Tuning an antibody Fv against Trichoderma nuclear transport factor 2

A tyrosine ends the chain of Trichoderma nuclear transport factor 2, and it lies in a site that mixes hydrophobic side chains with acidic loop residues. The binder here is an antibody Fv modelled against that site. All the structures and outcomes below are computed predictions, and none comes from an experiment.

Target sequence: MANVEEIAKQFVNGFFTGMSTNIAGLAAVYTPQSVLTFESQKFEGANAILEKLTSLPFKMSGHQLSTLDAQLADNDLLILVTGKLKVDEDENLINFVQNFKVSVSQGPGGEITGFLVKNDIFKLVY

Starting Fv: VH: QVQLVQSGAEVKKPGASVKVSCKAFGYKAKLTLSHWVRQAPGQGLEWVGWINTYFGRINYAQKFQGRVTMTRDTSISTAYMELSRLRSDDTAVYYCARSRLSNRQRAIWGQGTMVTVSS VL: DIQMTQSPSSVSASVGDRVTIACRASESVDSYLNWYQQRPGKAPQLLIYAASKLNSGVPSRFSGSGSGTDFTLTINSLQPEDFATYYCQQLYNLPLTFGGGTKLEIK

Predicted starting complex, target first:
Amino acid sequence: MANVEEIAKQFVNGFFTGMSTNIAGLAAVYTPQSVLTFESQKFEGANAILEKLTSLPFKMSGHQLSTLDAQLADNDLLILVTGKLKVDEDENLINFVQNFKVSVSQGPGGEITGFLVKNDIFKLVY
Amino acid sequence: QVQLVQSGAEVKKPGASVKVSCKAFGYKAKLTLSHWVRQAPGQGLEWVGWINTYFGRINYAQKFQGRVTMTRDTSISTAYMELSRLRSDDTAVYYCARSRLSNRQRAIWGQGTMVTVSS
Amino acid sequence: DIQMTQSPSSVSASVGDRVTIACRASESVDSYLNWYQQRPGKAPQLLIYAASKLNSGVPSRFSGSGSGTDFTLTINSLQPEDFATYYCQQLYNLPLTFGGGTKLEIK
Repeated sequence: MANVEEIAKQFVNGFFTGMSTNIAGLAAVYTPQSVLTFESQKFEGANAILEKLTSLPFKMSGHQLSTLDAQLADNDLLILVTGKLKVDEDENLINFVQNFKVSVSQGPGGEITGFLVKNDIFKLVY
Repeated sequence: QVQLVQSGAEVKKPGASVKVSCKAFGYKAKLTLSHWVRQAPGQGLEWVGWINTYFGRINYAQKFQGRVTMTRDTSISTAYMELSRLRSDDTAVYYCARSRLSNRQRAIWGQGTMVTVSS
Repeated sequence: DIQMTQSPSSVSASVGDRVTIACRASESVDSYLNWYQQRPGKAPQLLIYAASKLNSGVPSRFSGSGSGTDFTLTINSLQPEDFATYYCQQLYNLPLTFGGGTKLEIK
């Protein structure tokens, strides 16, 4: 179970780095079957998801994790994150919650070789 | 430098609806929370609700749920509040206010719109 | 809903007086508390935000204090333009409720 949380942290940290510095690079974690719900709007497939994320008129960055919980469900990793993030250069942080369902690829030695997001639910909390 | 200008006073009969507009002028890109507050004559201030003008997410005070609709048109920097099935006790000045999502304590206010409901 | 109770509901005072207005929340609002001044026929004007921070352009004779549930607005050396109604508002949790107001009248 500690392995599950460490794998989840690895994924989440990489994802938030991508959100703040290189949204286009997140193409590597989305597939044609991925589903994003962003502020109650649904986007299906990697192309629609990336179009939404790259078209935002504001930048999200500085993600601070408050809590992270993870479960292994069959072959997928379920991750619930709560935290705070910065919008553009605003002085104050905004609370968020994000839930992921992630497929994890491993090599012969058990090393993590990739992540694919099946489901992603994001909401600002205010 | 940012200024909110509200639509003019309205006189309505009971049972009618009213739609008040609030247009933002000047630098307003980050003022995404649009609040509505009312004040009946001689009475205190009452929060009606808000809309996030970018995402469209709304929250209404429970007292107004079912009678109030908040909308916006981002192309003209305008937020709207519509109140239906008007009663005489809806007579009030209706204020809009705008704040940043991350700093709702520092709102700028419109001049107010008097809505009078009488038969 | 978080109920905000202001006291007194009205106060008579003279120019130069020190006036204190209280606001109590029914549960903790941390420091998410604003004070407003409203002159007759005008929109409310923000005086104090975050319980104790003076809004830009507000005279230093105004001050706010408190946190949690008990808050105070103080006006030192009352001026003629200070005769108005004062409201507190909590901005901690929805709905963003106001106090009932305190009318400050000239004696």

Numbering is sequential along each chain, with no antibody scheme applied. At the start, heavy W50, N52 and R57 in CDR-H2 and heavy L101 in CDR-H3 surround that tyrosine, target Y126. Heavy Y54 and F55 lie against target F58, while heavy K30 and R100 form salt bridges with target D88 and D90, respectively. Each design is compared with the parent, meaning the best sequence so far.

The first design makes the substitution heavy R100K in CDR-H3, and predicted binding is improved. Lysine keeps the salt bridge to target D90. Elsewhere, heavy L31 settles against target F58 and V87, and heavy L33 reaches target Y126, although heavy S102 loses its backbone hydrogen bond to target N92. The smaller charged group may let the neighbouring loops seat better. This becomes the parent.

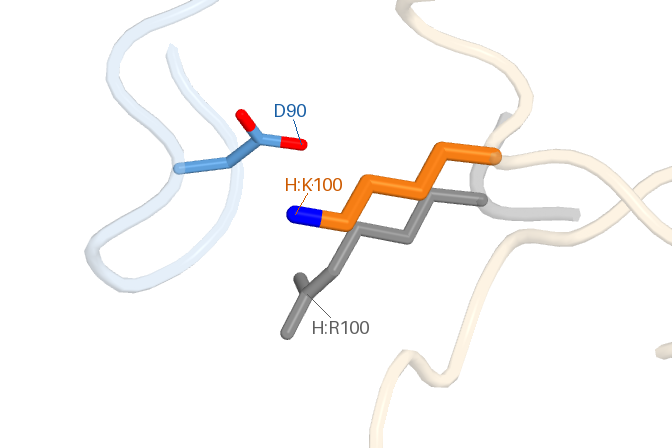
Heavy R100K beside target D90, with the old side chain in gray, the new one in orange and the target in blue. In every panel, a dashed line is a polar contact in that particular model; the discussion ignores those that don't recur across predictions.

With heavy Y54N, F55D and L101F, the modelled interface deteriorates sharply. No reliable pose emerges, so only the parent's contacts offer clues. There, heavy Y54 and F55 cover target F38, P57 and F58, and heavy L101 lies against target I94 and Y126. Small polar residues would give up the aromatic packing, and the aspartate would sit near target E39, but the three effects cannot be separated.

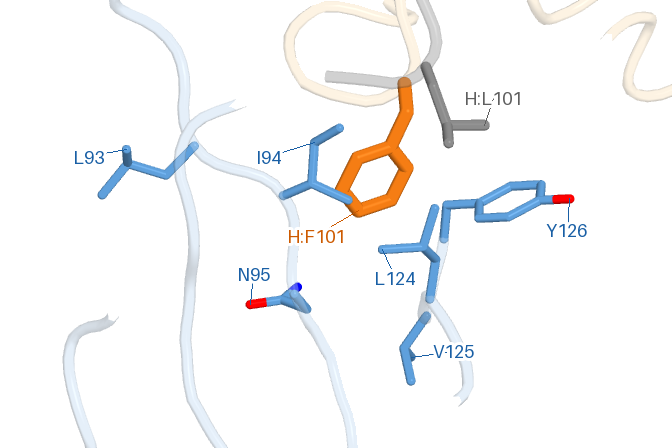
Heavy L101F, laid onto the parent's pose, near target I94, L124 and Y126.

Combining heavy L33K, R57Y and L101R is strongly disfavored by the calculation. The Fv cannot be placed with confidence. All three original residues touch target Y126, and heavy R57 also pairs with target E39 and hydrogen bonds to the backbone of target L124. Putting charges where leucines meet a ring, while also removing the arginine's polar contacts, plausibly costs too much.

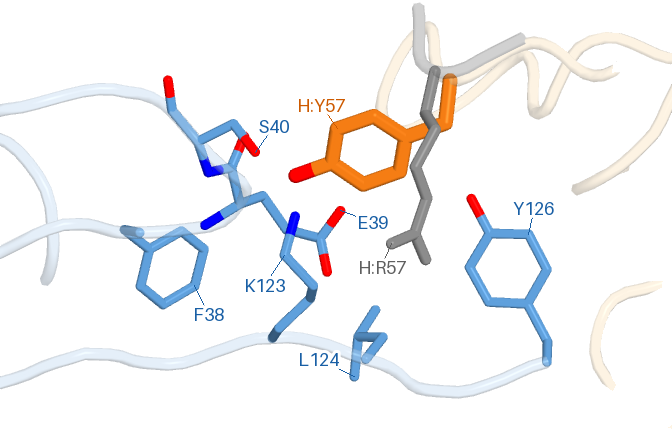
Heavy R57Y, superimposed on the parent's pose, near target E39, K123, L124 and Y126.

The design carrying heavy T53D and N103Q is superior by the score. Heavy position 53, in CDR-H2, makes no consistent target contact before or after. In CDR-H3, the longer glutamine rests against target N92, which the asparagine only grazes, and heavy R104 gains contact with target Y126. The added packing may explain the gain, though neither substitution is tested alone. Both pass into the new parent.

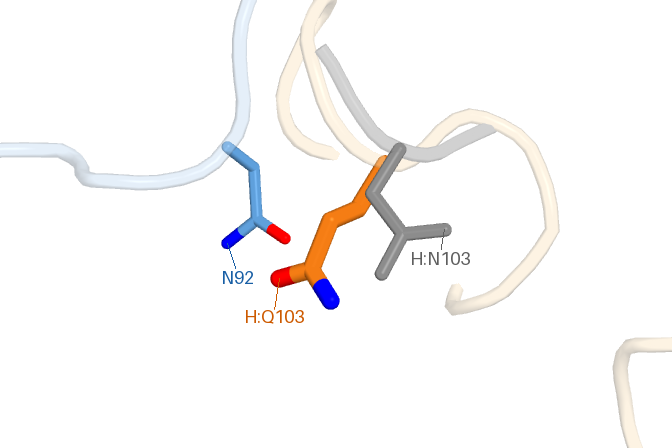
Heavy N103Q next to target N92.

Heavy F55L together with heavy R104E is expected to hurt a great deal. In the parent, heavy F55 meets target F38, E39 and F58, and heavy R104 leans on target Y126; the variant has no dependable pose. Leucine may fill an aromatic patch less well than a ring does, and glutamate brings negative charge toward an already acidic site. Either could be responsible.

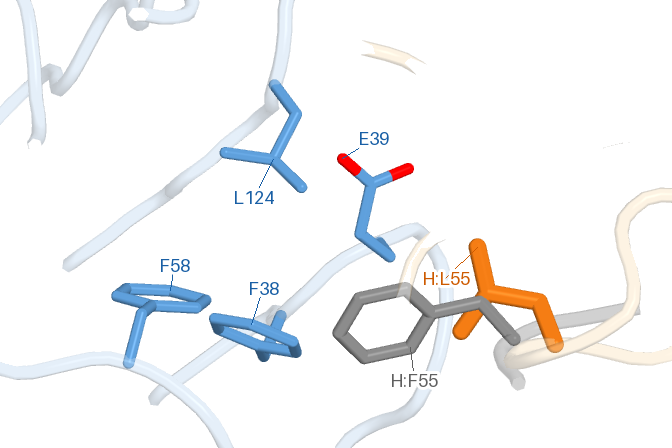
Heavy F55L among target F38, E39, F58 and L124.

Heavy L31V shortens a CDR-H1 side chain, and predicted binding is reduced. Valine still touches target F58 and V87 and adds a backbone hydrogen bond to target D88, as does heavy K30. However, heavy K30 loses its contacts with target P57 and F58, and the heavy K100 salt bridge disappears. The loop seems to shift around the shorter, branched residue, and the new hydrogen bonds apparently do not compensate.

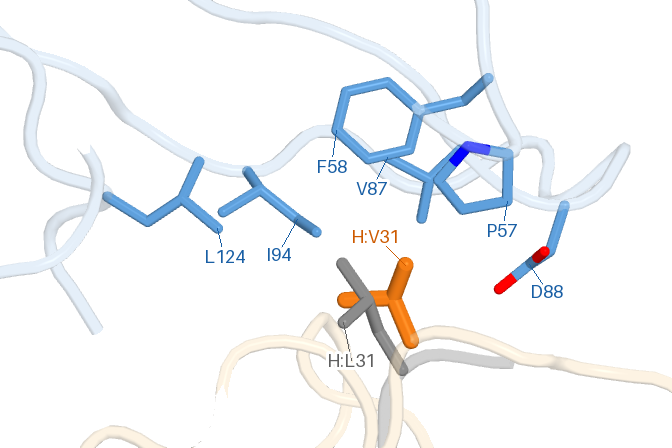
Heavy L31V with target P57, F58, V87 and D88.

On its own, heavy L101N is far inferior by the score. Leucine's packing against target I94 and Y126 gives way to a complex too uncertain to interpret. Asparagine is similar in size but polar, which suggests that this spot needs a nonpolar side chain.

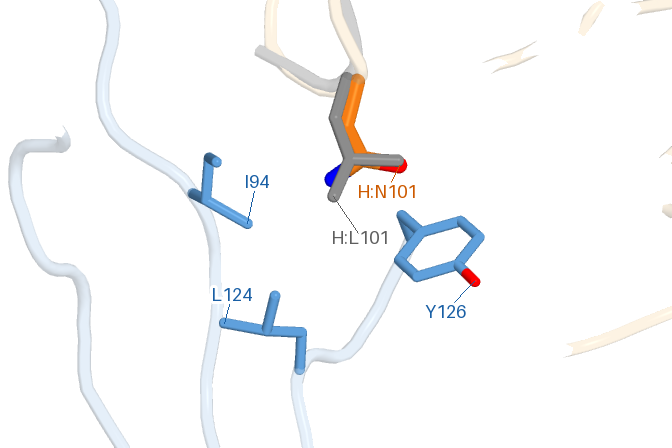
Heavy L101N, placed on the parent's pose, beside target I94, L124 and Y126.

The single substitution heavy F55S greatly reduces predicted binding. Serine only brushes target E39 and Q41, giving up the contacts with target F38 and F58. Heavy R57 also comes away from target L124 and Y126. Heavy Y54 finds new contacts, but the phenylalanine ring appears both to cover the aromatic patch and to hold CDR-H2 in position.

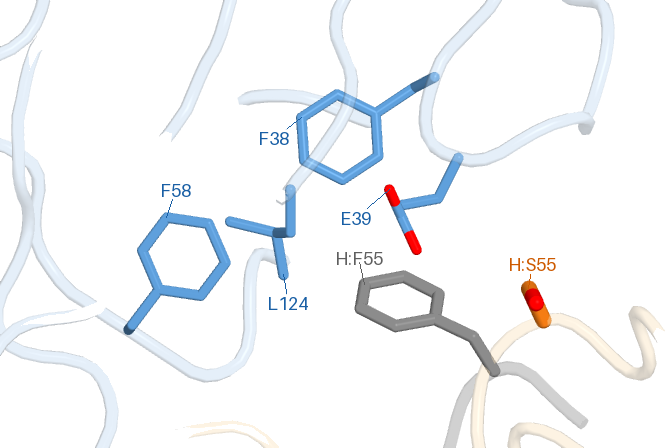
Heavy F55S facing target F38, E39, F58 and L124.

When heavy R57V, K100H and S102T are made together, the modelled interface deteriorates badly. Valine touches target E39 in place of the arginine's contacts with target L124 and Y126. Histidine trades the salt bridge for a hydrogen bond to target D88, and threonine stays against target N92 but loses target D90 and I94. The penalty may be spread over both loops.

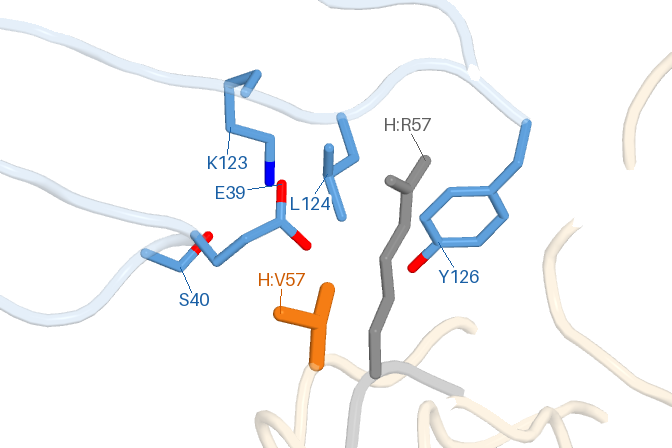
Heavy R57V near target E39, K123, L124 and Y126.

A design with heavy N52V, heavy Q105Y and light V29I is heavily disfavored by the calculation. Valine still touches target Y126 but cannot make the asparagine's side-chain hydrogen bond, and heavy L33 loses that tyrosine too. The other two positions have no stable target contact. The missing hydrogen bond is therefore the natural suspect, although indirect effects remain possible.

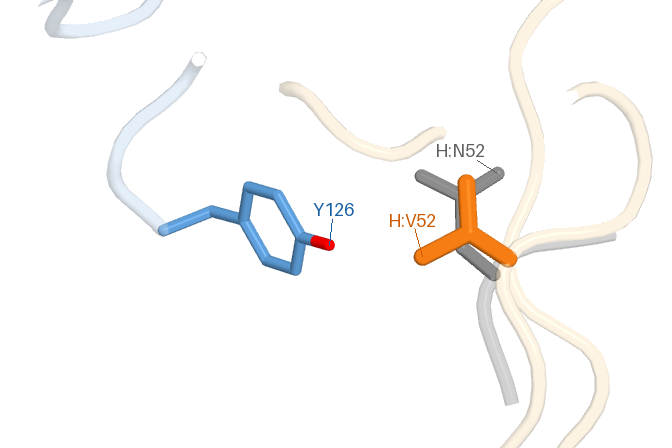
Heavy N52V beside target Y126.

Pairing heavy K100T with heavy R104P is expected to hurt severely. Threonine loses the salt bridge to target D90 and scarcely reaches target D88. Target Y126 loses both the packing from heavy position 104 and the hydrogen bond with heavy N52. Proline restricts the backbone and could reshape CDR-H3, but its share is not isolated.

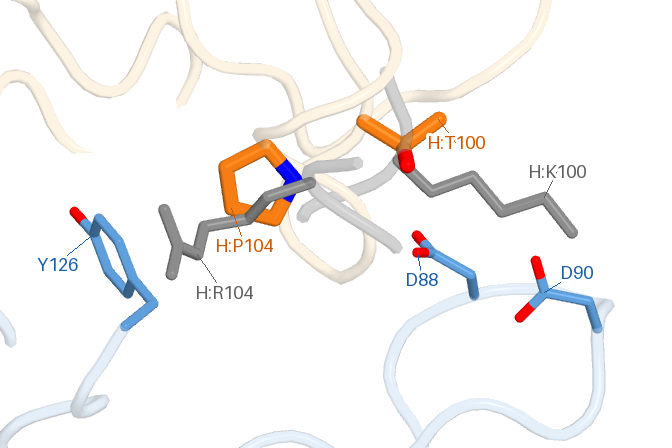
Heavy K100T and R104P with target D88, D90 and Y126.

Heavy L33G plus heavy S102E leaves predicted binding much reduced, and no trustworthy pose is found. Glycine removes a side chain that touches target Y126. Glutamate replaces a small serine that hydrogen bonds to target D90 and fits against target N92 and I94, so crowding and charge repulsion are both plausible.

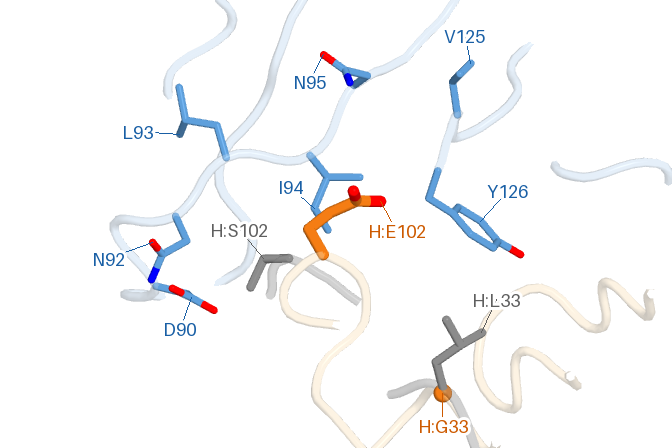
Heavy S102E and L33G, overlaid on the parent's pose, near target D90, N92, I94 and Y126.

With heavy K100Q alone, predicted binding is essentially unchanged, and the parent is kept. Glutamine makes only glancing contact with target D90, while heavy K30 gains a salt bridge to target D88 that may compensate. A positive charge at heavy position 100 thus looks dispensable, and losing it probably does not by itself explain the designs containing histidine or threonine there.

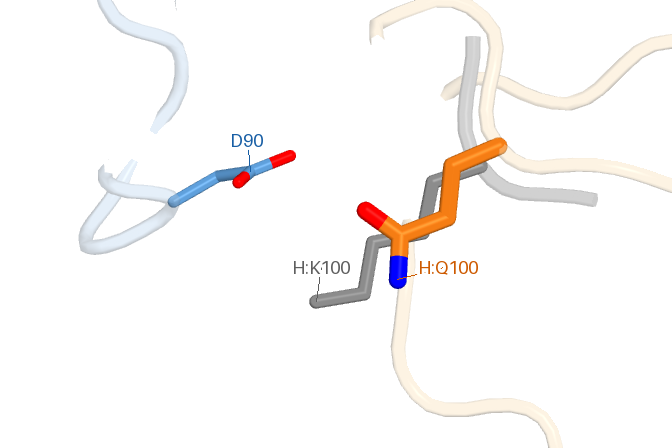
Heavy K100Q next to target D90.

The combination of heavy Q103N, heavy Q105G and light Y32D is favored by the calculation and becomes the parent. The restored asparagine again only grazes target N92, and the other two positions make no steady contact. Heavy Y54 gains a hydrogen bond to target K52 and packing against target L56. Heavy K30 now rests on target P57 but loses its hydrogen bond there and its contact with target F58, and heavy L33 leaves target Y126. Contacts at the substituted positions do not explain the gain.

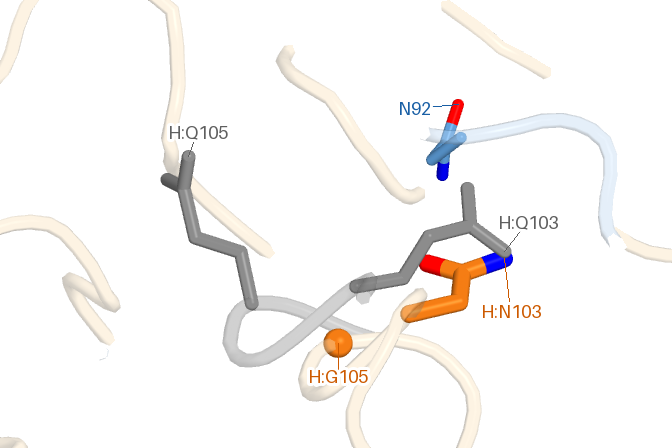
Heavy Q103N and Q105G with target N92.

That design is the best overall, far superior to the start by the score, and its interface is predicted with confidence. It differs from the start by heavy T53D, R100K and Q105G and light Y32D.

Final Fv: VH: QVQLVQSGAEVKKPGASVKVSCKAFGYKAKLTLSHWVRQAPGQGLEWVGWINDYFGRINYAQKFQGRVTMTRDTSISTAYMELSRLRSDDTAVYYCARSKLSNRGRAIWGQGTMVTVSS VL: DIQMTQSPSSVSASVGDRVTIACRASESVDSDLNWYQQRPGKAPQLLIYAASKLNSGVPSRFSGSGSGTDFTLTINSLQPEDFATYYCQQLYNLPLTFGGGTKLEIK

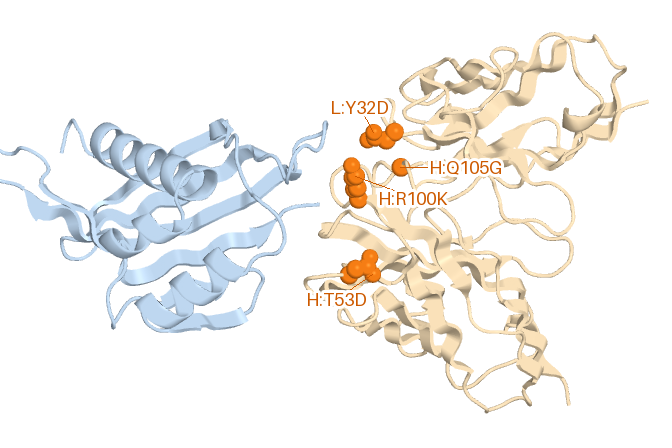
The final complex, with the target in pale blue, the Fv in pale orange and side chains that differ from the start as orange spheres.

The predictions favor an interface carried by the heavy chain. The clearest evidence is for phenylalanine at heavy 55, against target F38 and F58, and a nonpolar leucine at heavy 101, against target I94 and Y126. At heavy 31, leucine is preferred to valine. Less directly, the models support keeping heavy W50, N52 and R57 around target Y126, heavy Y54 over target P57 and F58, and a small hydrogen-bonding residue at heavy 102. Heavy 100 accepts lysine or glutamine, with lysine preferred to arginine.

The predicted gains come from a conservative swap and from substitutions at the margins that leave this core in place. Avoid small polar residues at the hydrophobic anchors, and be wary of combinations that strip contacts from target Y126, put an acid beside target E39 or D90, or introduce proline at heavy 104.